Substitutions in a minibinder against a Stomatobaculum MarR family regulator

Target, a MarR family winged helix-turn-helix transcriptional regulator from Stomatobaculum: MKELNERNIKRMMDAMYLAKRIWELQPELPDGISSTEMHVLDAVVELSAVKKAVYVSDIAAALKLPRPGITRAVKVITQRGYFEKETDDKDRRYVAVRLSEAGRRFYEEHDRDYFAGLKAKLSGIDASDAETMIACIEKIYALLHGCEEEGKR

Starting minibinder, 65 residues: SSELEEIREELDSRIDRLYERKEETYEEMEENGPSPELEEILDILEDEEWELSDMLREVDEAEEQ

The two are predicted to dock like this:
Amino acid sequence: MKELNERNIKRMMDAMYLAKRIWELQPELPDGISSTEMHVLDAVVELSAVKKAVYVSDIAAALKLPRPGITRAVKVITQRGYFEKETDDKDRRYVAVRLSEAGRRFYEEHDRDYFAGLKAKLSGIDASDAETMIACIEKIYALLHGCEEEGKR
Amino acid sequence: SSELEEIREELDSRIDRLYERKEETYEEMEENGPSPELEEILDILEDEEWELSDMLREVDEAEEQ
């Protein structure tokens, strides 16, 4: 087993910085919805299938993204009429989000086209390489994030 | 812990103030009509509403640990 050296670590960090820029290069969707907003829409659909109520913190956890960016995306999607705010009748301090009827129609029309478009552009990436990349990124995240969380227990 | 209780009390106070400000803003819009300034205030209050709700849930989760 070969240990990481300084050159490998620097190249890995440079690649992660490039990945951030690649995320920003994703195509826009109809109606000016951003790639981040489409991923938030997708997350709410998936979370709603298994949870009675979906909160911004649930979305942020699922996407591994900071809350402020998720809150802004939820606000924009709600302003477009695709999300609705849901409050508990007995405790209005807790605000959840759900997909509106208009949002469901938008999602059904565009979800497959958005991800099919990405598949076409990324067709030079073999599935096993993609899985390796995902596993490595998740492992790095867990190592750095887990050390921080371990100190709180 | 007492630290989490203090944070919760501050959040509850901020939430009460938020809804008071929303009510005041809606009353002004009803009396004088909507305006870009009033709509901007509501926009800021909506941002805060989402954020405070999530913070309160985070405190609840921490108290159950």

The site on the target combined helical residues (including Val56, Ser57, Asp58, Arg67, Thr71, Val74 and Lys75), strand residues (Lys85, Val95 and Val97) and loop residues (Lys51, Tyr55 and Asp91 to Tyr94). Every structure and outcome here reflects a computed view of the interface, and none was measured in a laboratory.

Each design was made from the best one so far, called the template, and compared with it. The first template was the starting binder, which could not be placed reliably on the target.

1. The first design put two aromatic side chains on binder helix 2, E46W/S53F, where Glu46 and Ser53 had no assignable contacts. The pair tended to worsen predicted binding. The binder still had no dependable position, so contacts could not explain the decline.

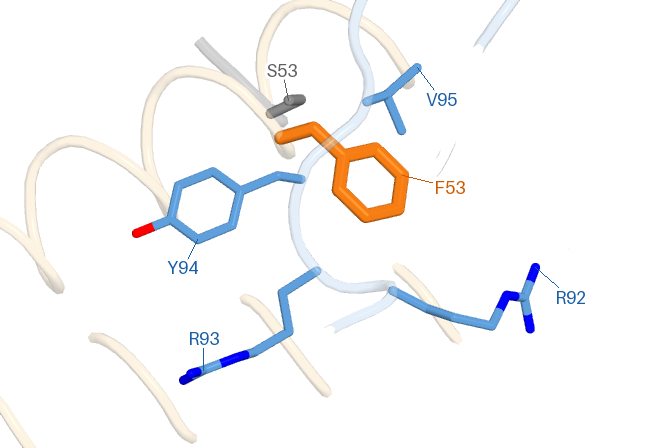
S53F with target Arg92, Arg93, Tyr94 and Val95, the old side chain in gray, the new one in orange and target residues in blue. These views use one predicted model apiece and draw its polar contacts as dashes; the text goes by what most predictions agree on, which may be fewer bonds.

2. R57H replaced Arg57 on binder helix 2, which likewise had no defined partner. Swapping in histidine left predicted binding about the same. The placement remained uncertain, and the substitution was not kept.

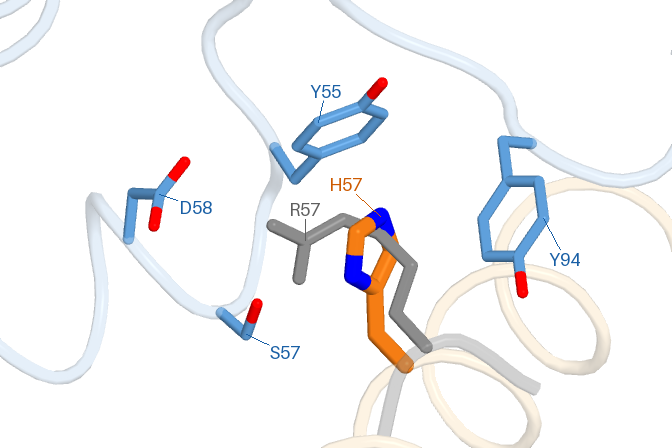
R57H beside target Tyr55, Ser57, Asp58 and Tyr94.

3. W50H/R57V shrank Trp50 and Arg57 on binder helix 2, neither of which had established contacts. The change seemed to hurt modelled binding. No reliable arrangement emerged to show why, and the starting binder remained the template.

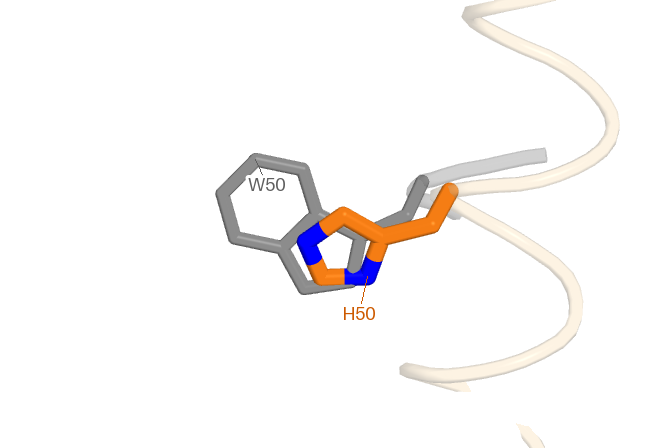
W50H, with the old binder overlaid on the variant and no target residue near enough to draw.

4. D12H/W50F changed Asp12 on binder helix 1 and Trp50 on helix 2, both without known partners. With these substitutions, the binder was predicted to grip the target far better, and it became the template. It now took a defined position. Phe50 lay against target Val56, Thr71, Val74, Lys85 and Val95, while His12 rested on target Arg93 and made a backbone hydrogen bond with it. The valine-rich patch plausibly suited a compact nonpolar ring, although neither substitution was tested alone.

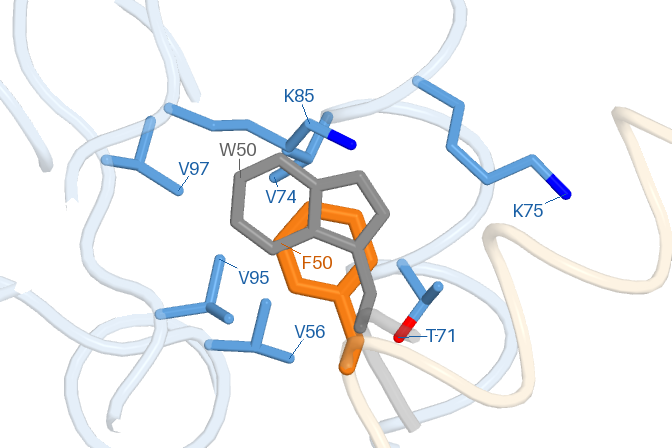
W50F among target Val56, Thr71, Val74, Lys75, Lys85, Val95 and Val97.

5. R57Y replaced binder Arg57, which in the new template leaned on target Tyr55 and Tyr94 and hydrogen-bonded to target Ser57. Predicted binding went down sharply, and the binder lost its defined position. In this sequence, arginine's reach or positive charge apparently supplied something that tyrosine could not.

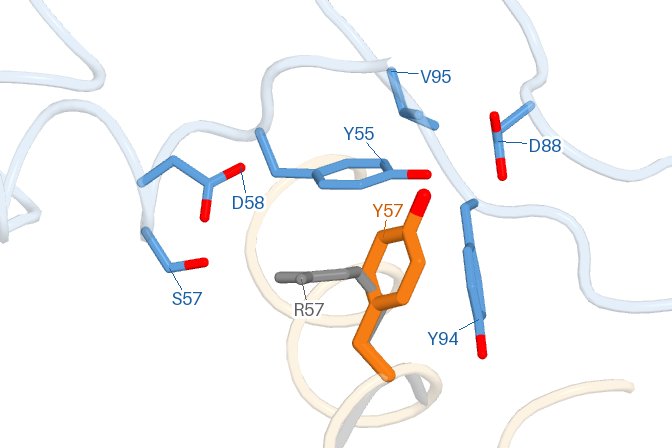
R57Y overlaid on the template's pose, with target Tyr55, Ser57, Asp58, Asp88, Tyr94 and Val95.

6. I15V/R57S shortened binder Ile15, which touched target Arg93, and binder Arg57, which lay against the two target tyrosines. This form of the binder was expected to grip much less tightly. It could not be placed reliably, perhaps because the shorter side chains no longer reached their partners.

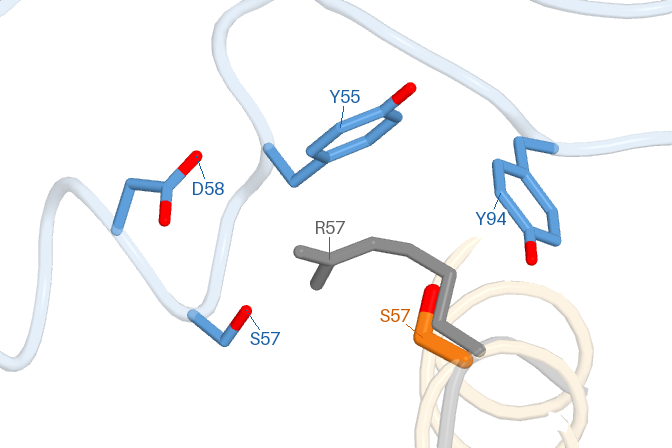
R57S overlaid on the template's pose, with target Tyr55, Ser57, Asp58 and Tyr94.

7. R8W/S53W introduced two tryptophans. Binder Arg8 had no steady contact, whereas Ser53 sat against target Tyr94 and Val95 and hydrogen-bonded to the Val95 backbone. The pair greatly worsened predicted binding. Trp8 found no lasting partner, and Trp53 lay on target Arg93 and Tyr94 without the backbone bond. The binder shifted, bringing its Glu51 against target Arg67 and Thr71, while its His12, Ile15 and Asp16 lost contacts with target Arg93. Tryptophan was probably too bulky for the close approach that serine allowed.

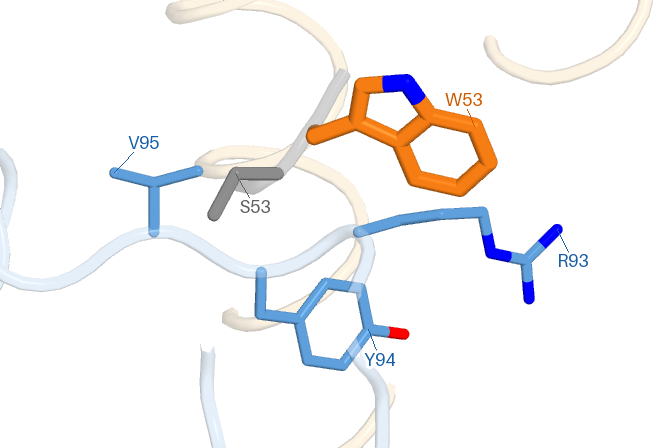
S53W beside target Arg93, Tyr94 and Val95.

8. D54Q/D60W removed two binder acids: Asp54, which formed a salt bridge with target Arg67, and Asp60, which touched and hydrogen-bonded to target Tyr94. Swapping in this pair left a much weaker predicted binder, with no dependable position. Losing carboxylates that faced a largely basic surface was a likely cause, though the two effects could not be separated.

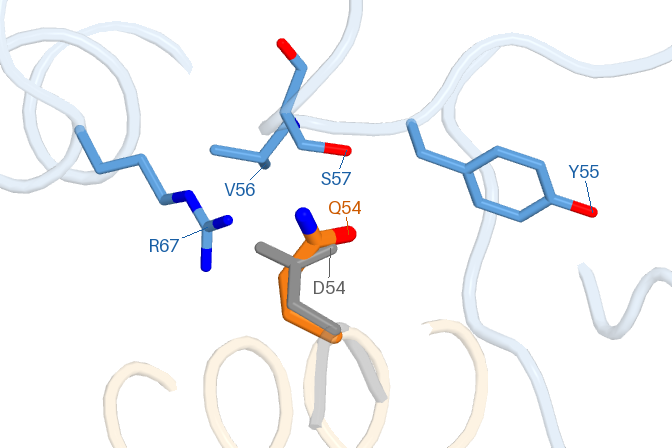
D54Q overlaid on the template's pose, with target Tyr55, Val56, Ser57 and Arg67.

9. L56F/D60P altered binder Leu56, which contacted target Arg92, Arg93 and Tyr94, and binder Asp60, another partner of that tyrosine. The change seemed to hurt computed binding. Phe56 still touched target Arg93 and Tyr94, but Pro60 made no steady contact, and binder Asp16 lost its salt bridge to Arg93. New contacts, including a salt bridge from binder Arg57 to target Asp58, did not compensate. Proline lacks a backbone NH and may also have disturbed the helix.

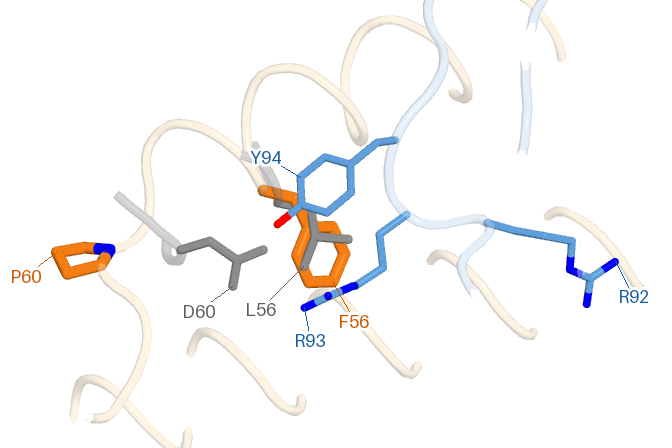
L56F/D60P with target Arg92, Arg93 and Tyr94.

10. E5Y/P34A/R57Y again replaced binder Arg57, the partner of target Tyr55, Ser57 and Tyr94, along with Glu5 on helix 1 and Pro34 in the loop, which had no steady contacts. With these substitutions, the binder gripped worse in the prediction. Tyr57 touched target Tyr55 and hydrogen-bonded to Asp58, while binder Phe50 lost contact with target Thr71. The decline was milder than with R57Y alone, suggesting that residues outside the interface influenced how tyrosine was tolerated.

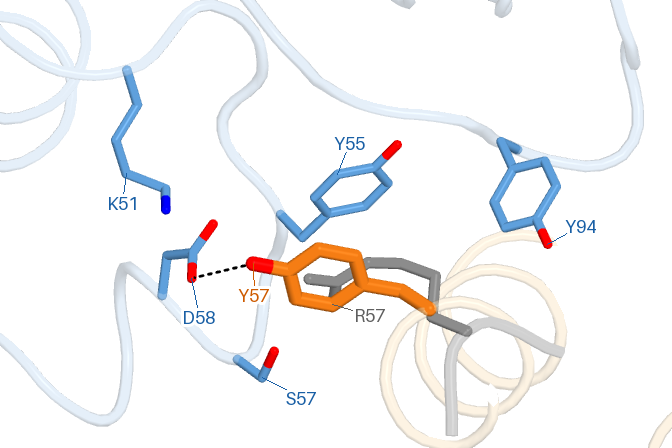
R57Y with target Lys51, Tyr55, Ser57, Asp58 and Tyr94.

11. I41R/R57Y/E58M paired the same Arg57 substitution with two others on binder helix 2. Ile41 had no steady contact, and Glu58 formed a salt bridge with target Arg67. Predicted binding went up, and this design became the template. Tyr57 lay against target Tyr55 and Asp58 and hydrogen-bonded to Lys51 and Asp58, while Met58 rested on target Ser57 and Arg67. Binder Ser53 and Asp54 gained hydrogen bonds to the backbones of target Arg93 and Val56, respectively. Since tyrosine alone had hurt, its companions evidently mattered. Methionine may have improved the local fit, or Arg41, though without a partner, may have made up for the lost positive charge.

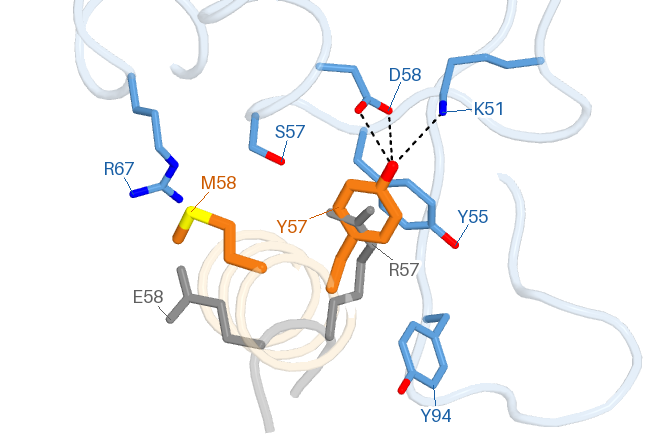
R57Y/E58M with target Lys51, Tyr55, Ser57, Asp58, Arg67 and Tyr94.

12. Y19Q/E49D changed binder Tyr19 on helix 1, which touched target Arg92 and hydrogen-bonded to its backbone, and Glu49 on helix 2, which had no steady partner. This form was predicted to grip much less tightly, and its position became uncertain. Loss of the ring against the target loop was one possible reason; aspartate's poorer tendency to form helices was another.

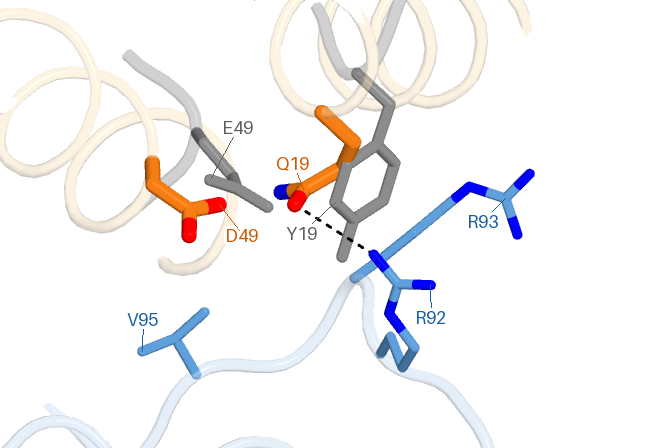
Y19Q/E49D with target Arg92, Arg93 and Val95.

13. H12Y/E51T/L56V replaced binder His12, which lay on target Arg93, Glu51, which paired with target Arg67, and Leu56, which touched target Arg93 and Tyr94. The combination greatly worsened modelled binding and left no reliable placement. Threonine and valine are short and branch near the backbone, so they may have cost both reach and helix stability.

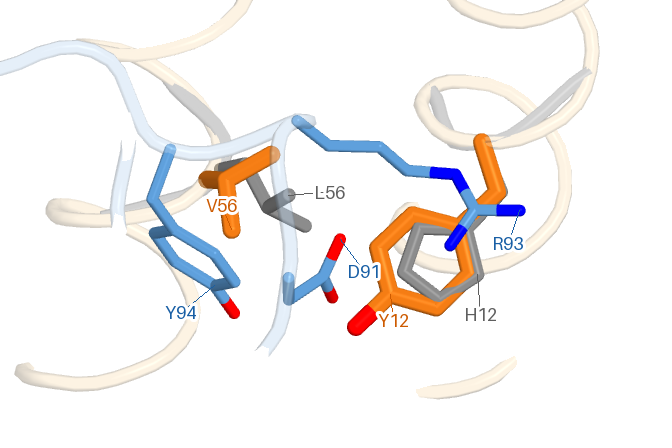
H12Y/L56V overlaid on the template's pose, with target Asp91, Arg93 and Tyr94.

14. D47N neutralized Asp47 on binder helix 2, which lay against target Lys75 in a salt bridge. Swapping in asparagine gave a stronger predicted binder, which became the template. Asn47 only grazed target Thr71, Arg72 and Lys75, but binder Asp43 now contacted Lys75 and hydrogen-bonded to target Gln79. There were apparent costs too: binder Phe50 left target Val56 and Val95, binder Tyr19 no longer lay on target Arg92, and binder Lys22 approached the like charge of target Lys85. The gain belonged to this lone substitution, possibly because it let a neighboring acid engage Lys75, though the contacts did not fully explain it.

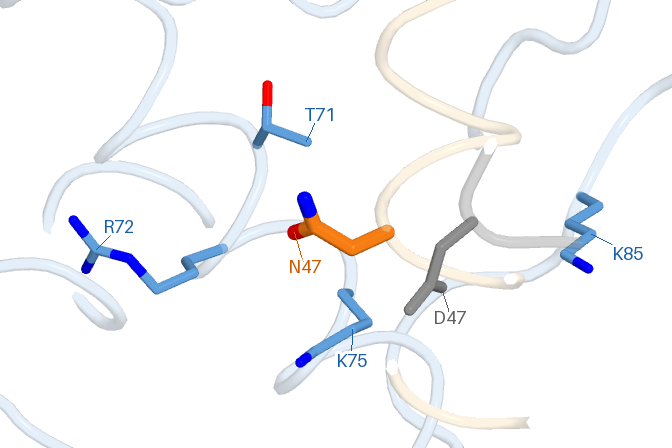
D47N with target Thr71, Arg72, Lys75 and Lys85.

15. D16E/E51T/Y57W changed binder Asp16, salt-bridged to target Arg93, Glu51, now hydrogen-bonded to target Thr71, and Tyr57, which touched target Tyr55 and bonded to Asp58. The change seemed to hurt predicted binding severely, and no dependable position remained. All three polar contacts may have required particular side-chain geometry, but their contributions were not separated.

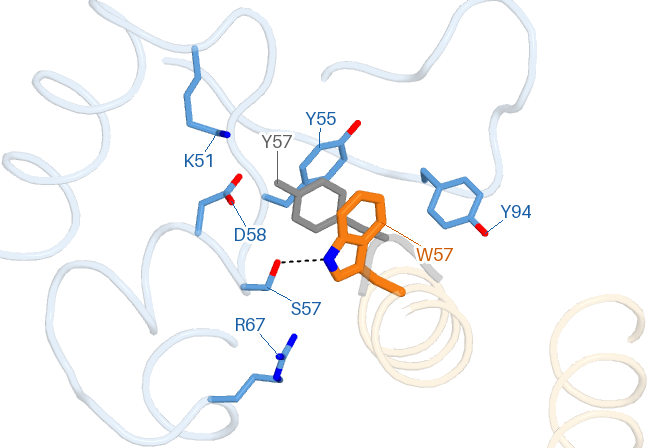
Y57W with target Lys51, Tyr55, Ser57, Asp58, Arg67 and Tyr94.

16. H12Y/D54N/Y57F replaced binder His12, beside target Arg93, and Tyr57, bonded to target Asp58. It also neutralized Asp54, which hydrogen-bonded to the backbone of target Val56 and Ser57 and to the Ser57 side chain. With these substitutions, the binder was expected to grip far worse, and it could not be placed reliably. Asparagine and phenylalanine roughly preserved shape, so losing the carboxylate or hydroxyl may have mattered. H12Y, shared with design 13, could also have been responsible.

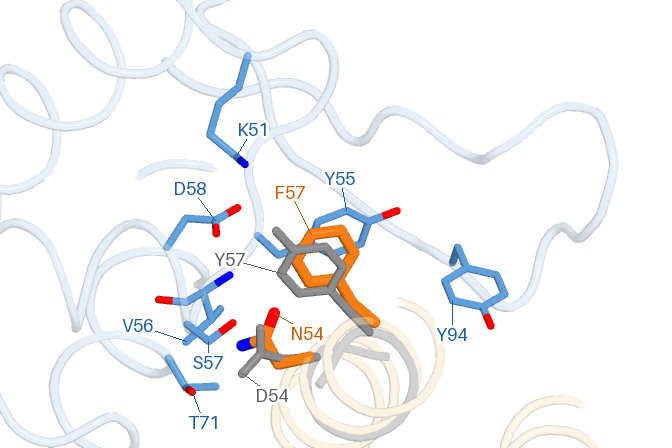
D54N/Y57F overlaid on the template's pose, with target Lys51, Tyr55, Val56, Ser57, Asp58, Thr71 and Tyr94.

17. I15Q/D16Y/M58I altered binder Ile15 and Asp16, which held target Arg93 through packing and a salt bridge, and Met58, which lay on target Ser57 and Arg67. Computed binding went down steeply, leaving the placement uncertain. A likely contributor was the loss of both nonpolar support and a countercharge for that Arg93.

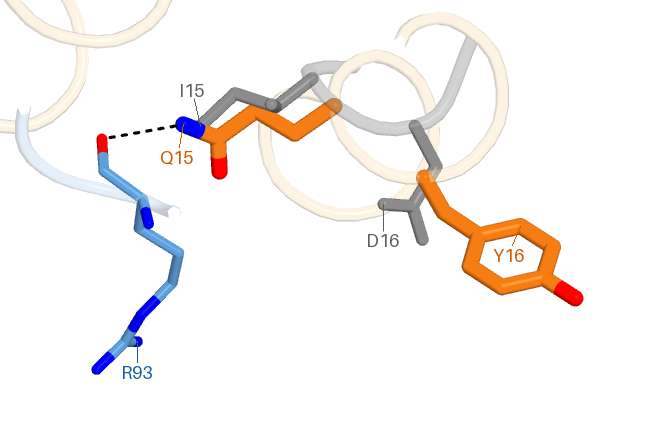
I15Q/D16Y beside target Arg93.

18. N47D/F50W/M58E restored three starting residues. Binder Asn47 had only light contacts, Phe50 sat among target Val74, Lys75, Thr78, Lys85 and Val97, and Met58 touched target Ser57 and Arg67. This form gripped much less tightly in the prediction. Yet Asp47 and Glu58 regained salt bridges to target Lys75 and Arg67, and Trp50 contacted target Val74, Lys85, Val95 and Val97. Binder Asp43 and Glu46 no longer lay against Lys75, suggesting that the restored charge pairs came with a poorer overall fit.

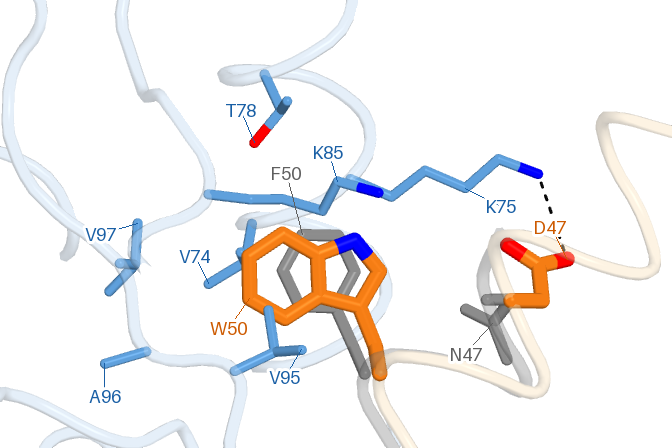
N47D/F50W with target Val74, Lys75, Thr78, Lys85, Val95, Ala96 and Val97.

19. H12W/D54V replaced binder His12, which rested on target Arg93, and Asp54, which hydrogen-bonded to target Val56 and Ser57. The pair greatly worsened predicted binding, and the binder had no defined position. Valine's side chain could not accept those hydrogen bonds, a plausible cause, although tryptophan's bulk may have contributed.

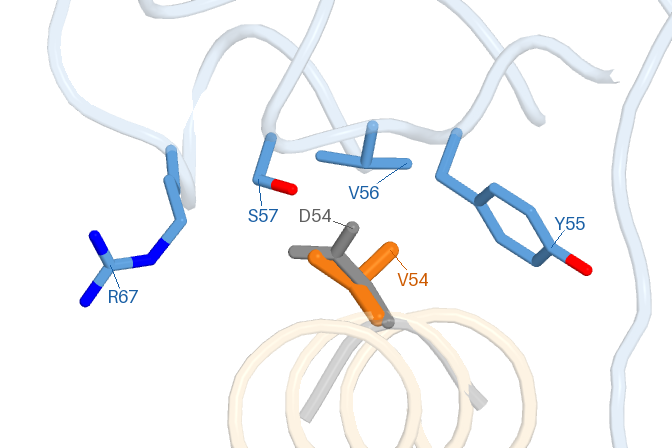
D54V overlaid on the template's pose, with target Tyr55, Val56, Ser57 and Arg67.

The best overall was design 14, which carried D12H/I41R/D47N/W50F/R57Y/E58M. Its interface was modelled with confidence, and its predicted binding was far better than that of the starting binder.

Final sequence: SSELEEIREELHSRIDRLYERKEETYEEMEENGPSPELEERLDILENEEFELSDMLYMVDEAEEQ

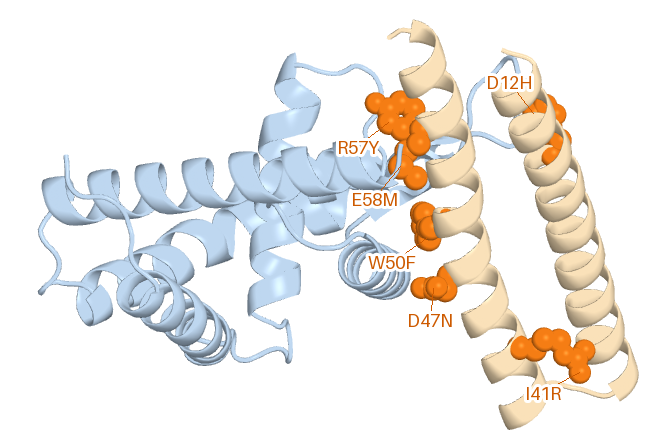
The final complex, with the target in pale blue, the binder in pale orange and side chains that differ from the start as orange spheres.

The predictions favored a binder whose second helix carried most of the interface. Phenylalanine at position 50 covered the patch around target Val74 and Val97. A small serine at 53 and an aspartate at 54 bonded to the target backbone, at Arg93 and Val95 and at Val56 and Ser57, respectively. Tyrosine at 57 suited target Tyr55 and Asp58, but was favored only when it arrived with binder Met58 and Arg41.

At the target loop, the favored arrangement surrounded Arg93 with binder His12, nonpolar Ile15 and acidic Asp16, while binder Leu56 and Asp60 met target Tyr94. Binder acids at 43, 46 and 49 faced target Lys75 and Lys85, yet neutral asparagine was preferred at 47, so an available salt bridge was not always worth keeping.

The predictions disfavored designs with a bulky residue at binder position 53, no carboxylate at 54 or 60, larger rings at 12 or 50, or replacements for Ile15, Asp16, Tyr19, Glu51 or Leu56. These warnings came from combined substitutions, so they applied more firmly to the combinations than to any single residue.